The target is a DUF551 domain-containing protein from the bacterial family Morganellaceae, and the sequence used here may be a single domain of it.

Target sequence: MQGTNWVKVSEGLPKDYMVVLTKNNGAIVRAIFIHDEEKNPTFIHFSRNGKRRILGDVTEWYSPINARG

The binder is an antibody Fv, made of heavy-chain and light-chain variable domains. Residues are numbered sequentially along each chain, not by an antibody convention.

Starting design: VH: QVQLVQSGAEVKKPGASVKVSCKASGYTDTRAYVHWVRQAPGQGLEWMGRIFILFGEIKYAPRLQDRVTMTRDTSTSTVYMELSSLRSEDTAVYYCARVDTQPDSLEWVWGQGTTVTVSS VL: DVVMTQSPLSLPVTLGQPASISCKSSQSLLRSDGYNSLNWFQQRPGQSPRRLIYKASNRLSGVPDRFSGSGSGTDFTLKISRVEAEDVGVYYCMQNLQDPYTFGQGTRLEIK

This is the structural model for those sequences.
Amino acid sequence: MQGTNWVKVSEGLPKDYMVVLTKNNGAIVRAIFIHDEEKNPTFIHFSRNGKRRILGDVTEWYSPINARG
Amino acid sequence: QVQLVQSGAEVKKPGASVKVSCKASGYTDTRAYVHWVRQAPGQGLEWMGRIFILFGEIKYAPRLQDRVTMTRDTSTSTVYMELSSLRSEDTAVYYCARVDTQPDSLEWVWGQGTTVTVSS
Amino acid sequence: DVVMTQSPLSLPVTLGQPASISCKSSQSLLRSDGYNSLNWFQQRPGQSPRRLIYKASNRLSGVPDRFSGSGSGTDFTLKISRVEAEDVGVYYCMQNLQDPYTFGQGTRLEIK
């Protein structure tokens, strides 16, 4: 098994528009990463009903796309 | 380089709804936020909410959230703001303002404003 | 909601003299990254607003360097080092630290 691609938010951020898994208050939540209009890092969760929420407490992220490489 | 053109002035009666459009010309990148801000006659500015065009993520000001609906039509580069159950205190100029997320300009590009008058 | 309070509300100034506008927030606007989420907008008579300053002290492109922003936490200031005729208008501070974004009441700058 290749090593884990979990990255601490303090050490690095995804590229804009990457779909990643996040650690958020002990749960793993899928999100899209962007920089918002003020260039703040932002993880957006897409809920089942199509609503979007900004995740507030992301500590780590994992890129399934990069894990294939 | 982006210009925003808003729909024309509206006169409405209390209890009606109004839908204001905001069309971007010359540039169609969906990686942008559009804010709605209103200004009652002789008064200051009130933020009504924002939409991120690409994902359709919306945030409404809590004071208005029961009456305001924001939508987008990416095929026409147009965003809409609809305010229902109109009252006389909703009389204002309604502005849209766009902020792109790609170039680091941080500039708010404003529409010309749409005057909405609510009178019985 | 974060309450933004400006003073003075009316500011008559002689051409070529400095002007200073105060903005106080009901909560700290200091972010964890050390920047303050405080903006200054200008609205000239009959025009749409224009963003002048972001993150308390950073001028947008095309804003003359006679405009400067300062302050941190809850106390912020916009200064114009030498007022020109084109500076007439209403100036608003706005916080964008948390939703809803909120504006100060505005300061009307007029030439005496």

The site of interest lies mostly on the target's strands. It includes aromatic and aliphatic residues (Tyr17, Ile32, Ile34, Ile44, Phe46 and Ile54), the charged Asp16 and Arg52, and a polar stretch from His35 to Asn40, where Glu37 and Glu38 sit in a loop.

All structures and effects on binding described here are a prediction model's presumably reasonable guesses, not measurements. Each variant is compared with the baseline, the best design up to that point. The starting design has no reliable placement on the target, so its residues cannot be assigned contacts.

## Variant 1

Heavy-chain Y33N in CDR-H1 joins light-chain Y35N in CDR-L1 and Y101R in CDR-L3, replacing three tyrosines. The variant is a poorer predicted binder than the start. Its placement is also uncertain, so no particular contact explains the loss.

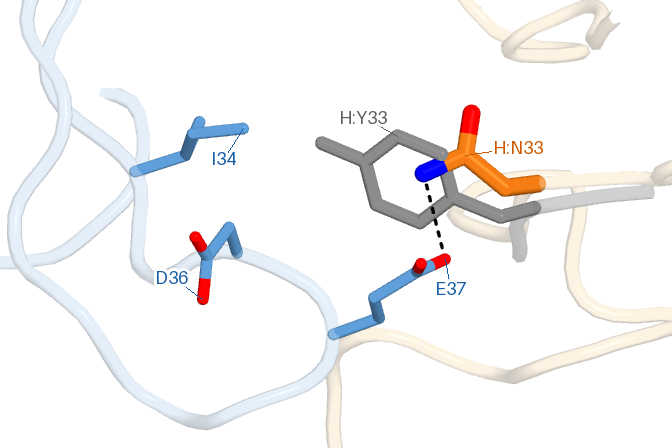
Heavy-chain Y33N is shown with the old side chain in gray, the new one in orange, and target Ile34, Asp36 and Glu37 in blue. Each close-up shows one of several predicted models, with close polar atoms joined by dashes; the description keeps to bonds found in a majority of the models.

## Variant 2

Heavy-chain P103S and L106G alter CDR-H3, while light-chain L60I alters CDR-L2. Predicted binding is weaker. Removing a proline and adding a glycine may make CDR-H3 too flexible, though there is no dependable pose to check this against.

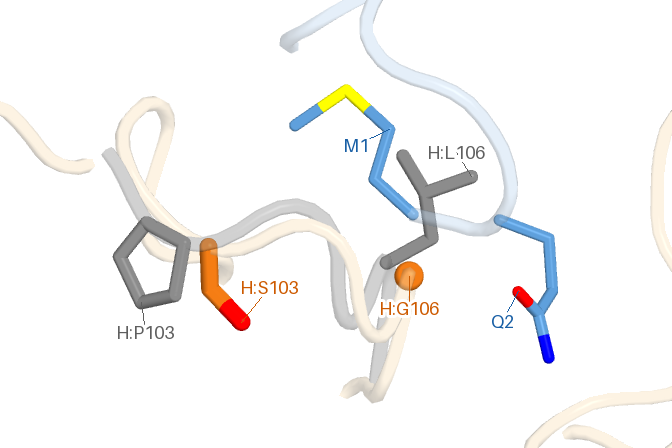
Heavy-chain L106G and P103S appear with target Met1 and Gln2, the baseline overlaid on the variant's pose.

## Variant 3

Light-chain K55R keeps a positive charge in CDR-L2, and light-chain N96G removes an amide side chain from CDR-L3. The pair underperforms in silico. The antibody still has no settled position, leaving the cause open.

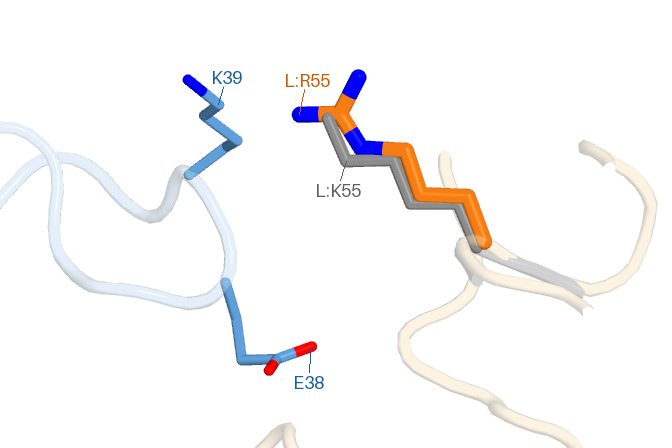
Light-chain K55R appears with target Glu38 and Lys39, the baseline overlaid on the variant's pose.

## Variant 4

Heavy-chain R31G, Y33A and L106G strip large side chains from CDR-H1 and CDR-H3. The result is a poorer predicted binder, again without a reliable pose. The trimmed loops may simply offer less surface to bind with.

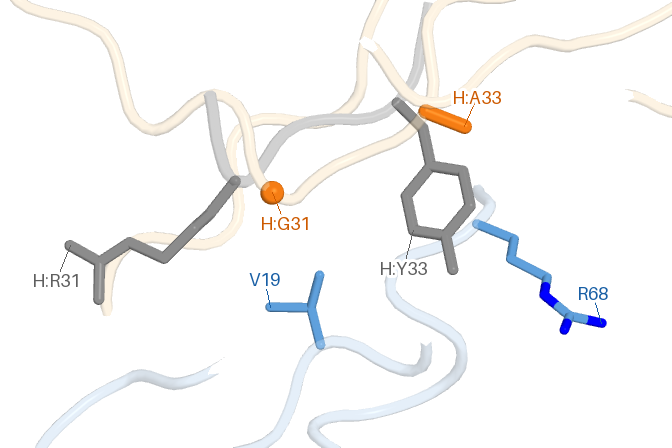
Heavy-chain Y33A and R31G appear with target Val19 and Arg68, the baseline overlaid on the variant's pose.

## Variant 5

In CDR-H1, heavy-chain R31K exchanges one basic residue for another, and Y33E replaces a ring with an acid. Predicted binding is weaker, and the modelled complex is too uncertain to say why. The starting design remains the baseline.

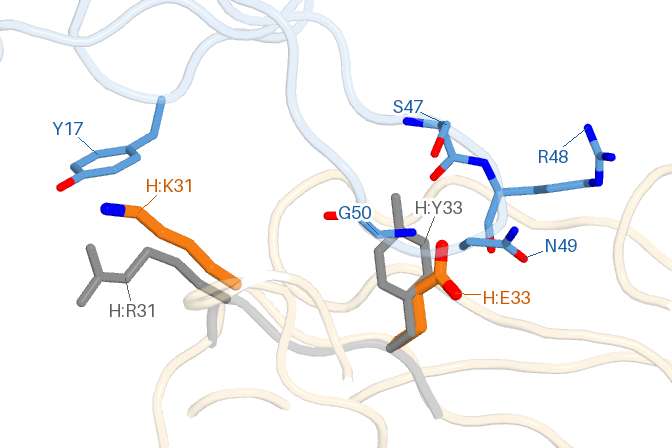
Heavy-chain Y33E and R31K appear with target Tyr17 and Ser47 through Gly50, the baseline overlaid on the variant's pose.

## Variant 6

Heavy-chain L54K puts a lysine in CDR-H2, and heavy-chain P103S returns in CDR-H3. This variant outperforms the start in silico, and both mutations are carried forward.

The antibody now takes a defined position. Heavy-chain Lys54 rests against target Tyr17, and the backbone of heavy-chain Ser103 hydrogen-bonds to target Lys39. Lysine's long hydrocarbon stem suits an aromatic face, and losing proline may let the loop adjust. P103S was also in the unsuccessful variant 2, however, and neither mutation can be credited alone.

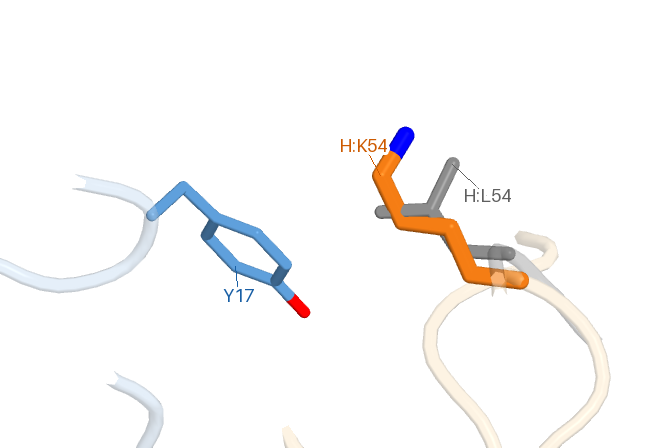
Heavy-chain L54K is shown with target Tyr17.

## Variant 7

Heavy-chain F55E is paired with light-chain Y101G. In the baseline, heavy-chain Phe55 nestles among target Tyr17, Ile32, Ile44 and Phe46, its backbone hydrogen-bonded to target Arg52. Light-chain Tyr101 hydrogen-bonds to target Glu37.

Predicted binding is much weaker, and the defined pose disappears. A carboxylate probably fits the hydrophobic patch badly, while glycine cannot replace the tyrosine's side-chain hydrogen bond.

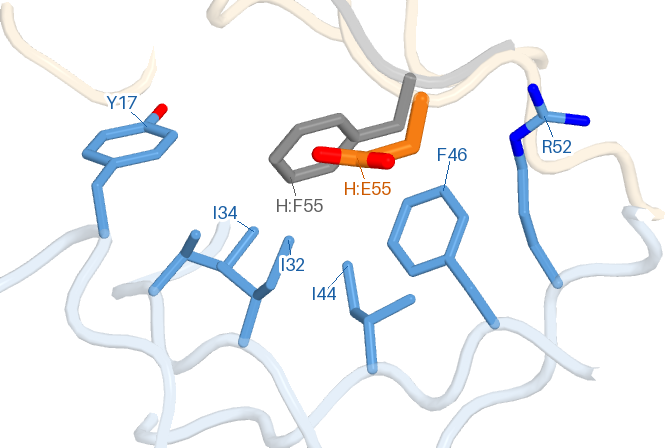
Heavy-chain F55E is overlaid on the baseline pose with target Tyr17, Ile32, Ile34, Ile44, Phe46 and Arg52.

## Variant 8

The heavy chain receives Y33R, F55R and L106Y. Its Tyr33 lies against target Asp36 and Glu37, its Phe55 covers the hydrophobic patch, and its Leu106 grazes target Glu37, Glu38 and Lys39.

The variant underperforms in silico and cannot be placed reliably. Arginine might seem a good match for the acids near heavy-chain position 33, but losing two packed rings plausibly outweighs any attraction.

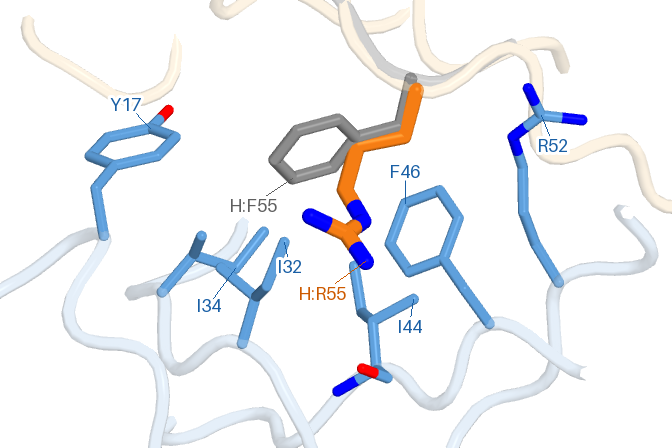
Heavy-chain F55R is overlaid on the baseline pose with target Tyr17, Ile32, Ile34, Ile44, Phe46 and Arg52.

## Variant 9

Heavy-chain K54A and Q102L accompany light-chain L60I. The lysine leans on target Tyr17, the glutamine brushes target Tyr17 and Lys39, and the light-chain leucine makes no consistent contact.

This is a far poorer predicted binder, with no settled pose. Alanine may be too short to reach the target tyrosine, although the other mutations could contribute.

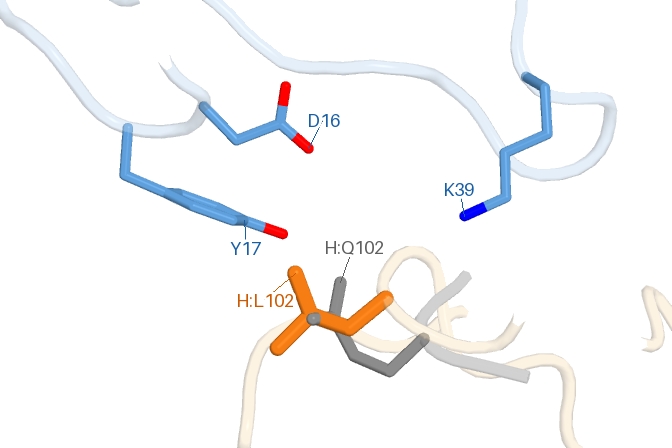
Heavy-chain Q102L is shown with target Asp16, Tyr17 and Lys39.

## Variant 10

Heavy-chain Y33A and S105D are combined with light-chain D99A. Of the old residues, only heavy-chain Tyr33 steadily contacts the target, at Asp36 and Glu37.

Predicted binding is far weaker, and the placement becomes uncertain. Losing the ring is a likely cause, though the added aspartate could also be unwelcome near an acidic target loop.

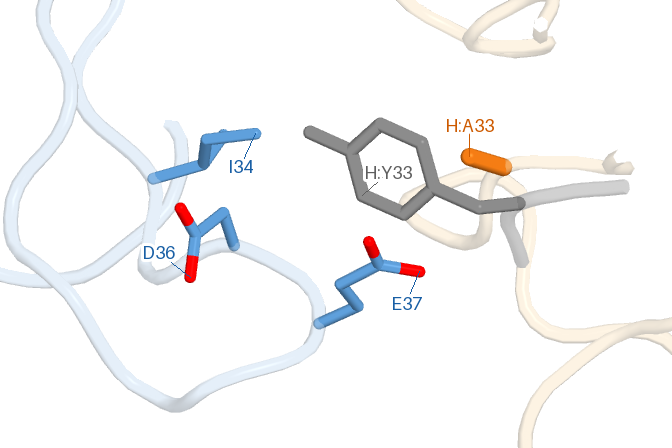
Heavy-chain Y33A is overlaid on the baseline pose with target Ile34, Asp36 and Glu37.

## Variant 11

Heavy-chain T101D and Q102F change neighbors in CDR-H3. The threonine's backbone hydrogen-bonds to target Lys39, while the glutamine only skims target Tyr17 and Lys39.

The variant underperforms by a wide margin in silico and has no dependable pose. The aspartate may be repelled by target Asp16, Asp36 and Glu37, or the bulky phenylalanine may disturb the loop.

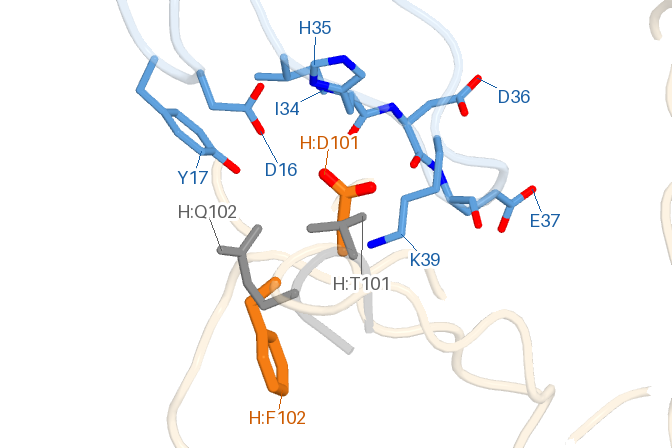
Heavy-chain T101D and Q102F are overlaid on the baseline pose with target residues including Asp16, Tyr17, Glu37 and Lys39.

## Variant 12

Heavy-chain G56D, T101Q and L106R come together. The glycine lightly touches target Arg52, the threonine has its backbone bond to target Lys39, and the leucine grazes target Glu37 through Lys39. Predicted binding is much stronger, and all three mutations enter the baseline.

Heavy-chain Gln101 keeps the backbone bond, lies against target Tyr17, and hydrogen-bonds to target Asp16, Tyr17 and the backbone of His35. Heavy-chain Asp104 also gains a salt bridge to target Lys39, whereas the new aspartate and arginine remain peripheral. The contacts suggest that glutamine's longer reach and its ability to both donate and accept hydrogen bonds suit this spot, but its effect is not isolated.

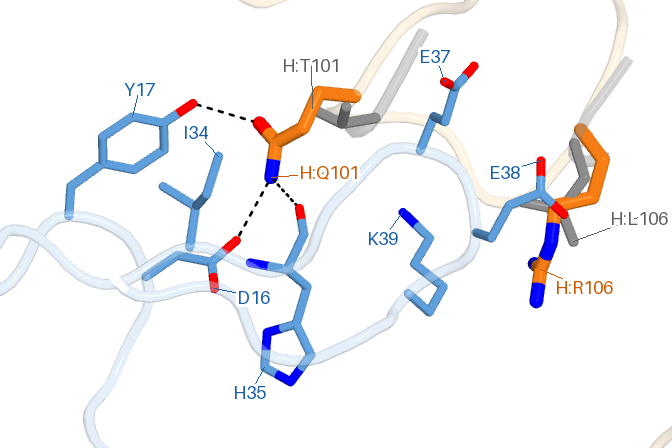
Heavy-chain T101Q and L106R are shown with target residues including Asp16, Tyr17, His35, Glu38 and Lys39.

## Variant 13

Heavy-chain R31V and S103Y join light-chain N96K. The arginine rests on target Tyr17, the serine's backbone bonds to target Lys39, and the asparagine just reaches target Glu38.

The result is a much poorer predicted binder that lacks a reliable placement. A large ring at heavy-chain position 103 might distort CDR-H3, but the contacts cannot separate the three effects.

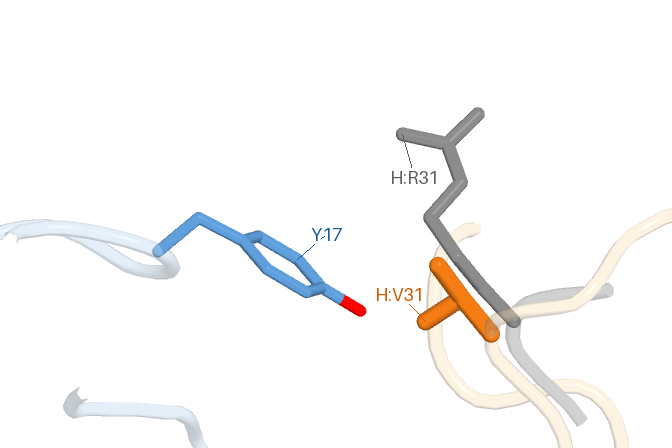
Heavy-chain R31V is overlaid on the baseline pose with target Tyr17.

## Variant 14

Heavy-chain R106Y comes with light-chain R31K and D99A. Heavy-chain Arg106 skims target Glu37 through Lys39, light-chain Arg31 hydrogen-bonds to target Asn40, and light-chain Asp99 has no steady target partner. The variant outperforms the baseline in silico and replaces it.

Heavy-chain Tyr106 lies against target Glu38 and Lys39. Light-chain Lys55 gains a hydrogen bond to that glutamate's backbone, and light-chain Asn96 gains one to its side chain. Light-chain Lys31 now only brushes target Asn40, and light-chain Ala99 makes no steady contact. The ring may help seat the target loop against the light chain, although tyrosine here did not rescue variant 8, which lacked two other rings.

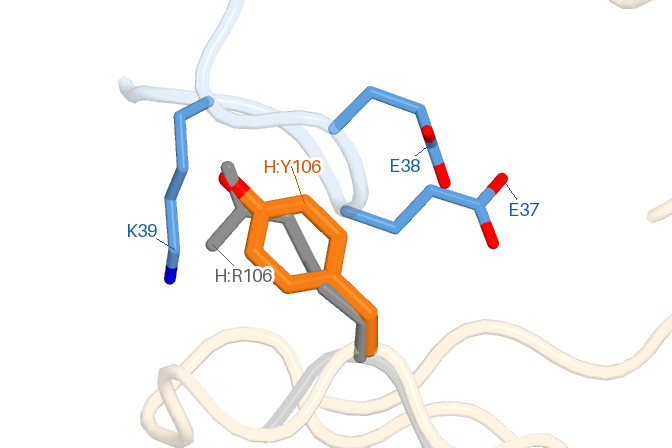
Heavy-chain R106Y is shown with target Glu37, Glu38 and Lys39.

## Variant 15

Heavy-chain R31V and D104Y are combined with light-chain N96R. The old arginine contacts target Tyr17, the aspartate forms the salt bridge to target Lys39, and the asparagine touches and hydrogen-bonds to target Glu38. Predicted binding is far weaker.

The pose shifts, bringing heavy-chain Val31 against target Tyr17, Ile32 and Ile34, and giving light-chain Arg96 a salt bridge to target Glu37. Yet heavy-chain Tyr104 hardly reaches target Lys39, and heavy-chain Tyr33, Phe52 and Lys54 lose their packing with target Asp36, Ile34 and Tyr17, respectively. Attractive new contacts apparently fail to repay the loss of the old arrangement.

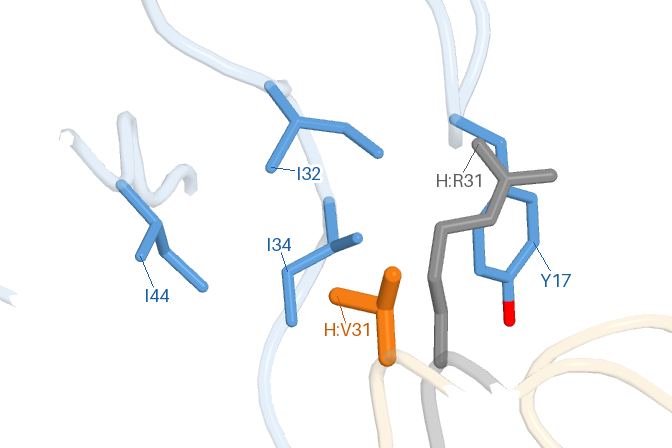
Heavy-chain R31V appears with target Tyr17, Ile32, Ile34 and Ile44, the baseline overlaid on the variant's pose.

## Variant 16

Heavy-chain Y33P and Q102L accompany light-chain N96F. The tyrosine covers target Asp36 and Glu37, the glutamine grazes target Tyr17 and Lys39, and the asparagine bonds to target Glu38. In silico, this combination greatly underperforms.

All three new side chains touch the target, but the phenylalanine cannot supply the asparagine's hydrogen bond. The antibody moves, and heavy-chain His35, Phe52 and Lys54 lose their packing with target Glu37, Ile34 and Tyr17. Target Arg52 gains a salt bridge to heavy-chain Glu57 but also approaches the like-charged heavy-chain Arg50. This rearrangement probably contributes to the loss.

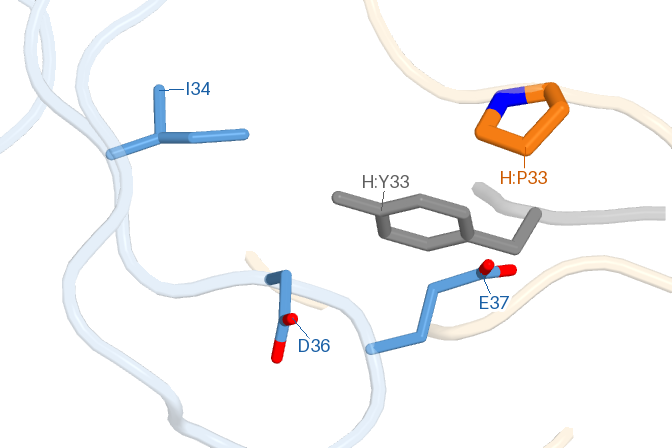
Heavy-chain Y33P is shown with target Ile34, Asp36 and Glu37.

## Variant 17

Heavy-chain E57N changes a residue lying against target Arg52 and Ile54, and heavy-chain Y106R replaces the ring on target Glu38 and Lys39. The variant is a poorer predicted binder.

The asparagine still touches target Ile54 and bonds to the backbone of target Arg52. The new arginine bonds to the backbone of target Glu38, but light-chain Lys55 and Asn96 lose their hydrogen bonds to that residue. This fits a supporting role for the tyrosine, though E57N may share responsibility.

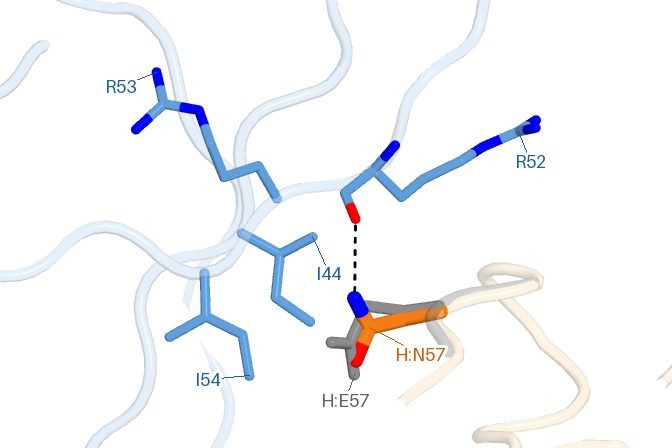
Heavy-chain E57N is shown with target Ile44, Arg52, Arg53 and Ile54.

## Variant 18

Heavy-chain D56G and Q101T restore starting residues, alongside heavy-chain Q102K. Heavy-chain Asp56 and Gln102 make only glancing contacts, whereas heavy-chain Gln101 bonds to target Asp16, Tyr17, His35 and Lys39. Predicted binding is weaker.

The threonine merely rests on target Glu37, the glycine and lysine find no steady partners, and heavy-chain Asp104 loses its salt bridge to target Lys39. Losing the polar network around heavy-chain position 101 is the likeliest explanation.

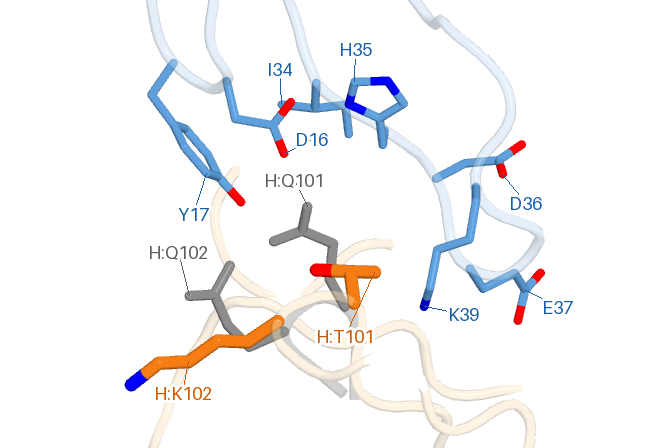
Heavy-chain Q101T and Q102K are shown with target residues including Asp16, Tyr17, His35, Glu37 and Lys39.

## What the predictions favor

The best design overall is variant 14, a far better predicted binder than the start, with a confidently modelled interface. It carries heavy-chain L54K, G56D, T101Q, P103S and L106Y, plus light-chain R31K and D99A.

Final design: VH: QVQLVQSGAEVKKPGASVKVSCKASGYTDTRAYVHWVRQAPGQGLEWMGRIFIKFDEIKYAPRLQDRVTMTRDTSTSTVYMELSSLRSEDTAVYYCARVDQQSDSYEWVWGQGTTVTVSS VL: DVVMTQSPLSLPVTLGQPASISCKSSQSLLKSDGYNSLNWFQQRPGQSPRRLIYKASNRLSGVPDRFSGSGSGTDFTLKISRVEAEDVGVYYCMQNLQAPYTFGQGTRLEIK

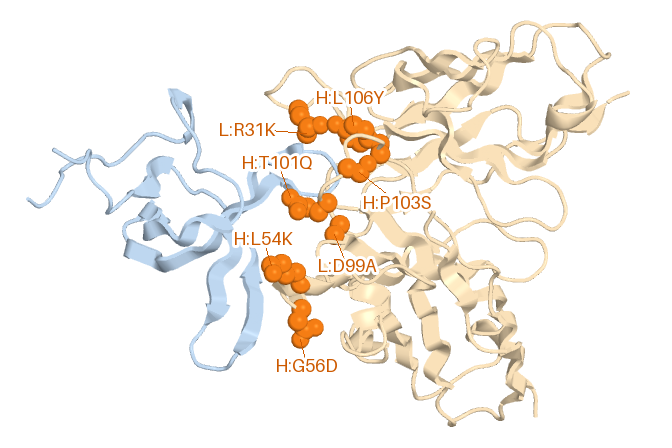
The whole final complex shows the target in pale blue and the binder in pale orange, with side chains that differ from the start as orange spheres.

Because the mutations come in groups, preferences at single positions are inferences. On the target's hydrophobic patch, the predictions favor an aromatic ring, heavy-chain Phe55. Around it, heavy-chain Phe52 covers target Ile34, the long heavy-chain Arg31 and Lys54 lean on target Tyr17, and heavy-chain Glu57 lies along target Arg52 and Ile54.

Along the polar stretch, they favor an amide with reach, heavy-chain Gln101, linking target Asp16, Tyr17 and His35. Target Lys39 is held by an acid, heavy-chain Asp104, and by the backbone at heavy-chain Gln101 and Ser103. Tyrosines at heavy-chain positions 33 and 106 line the acidic loop. There, target Glu37 takes a hydrogen bond from heavy-chain His35, while target Glu38 pairs with light-chain Arg51 in a salt bridge and hydrogen-bonds to light-chain Lys55 and Asn96.

The predictions disfavor combinations that put a charge at heavy-chain position 55, remove the ring at heavy-chain 33, shorten heavy-chain Lys54 or Gln101, or replace light-chain Asn96 with a bulky residue. They also favor preserving this arrangement over gaining new contacts that pull the antibody into a different pose.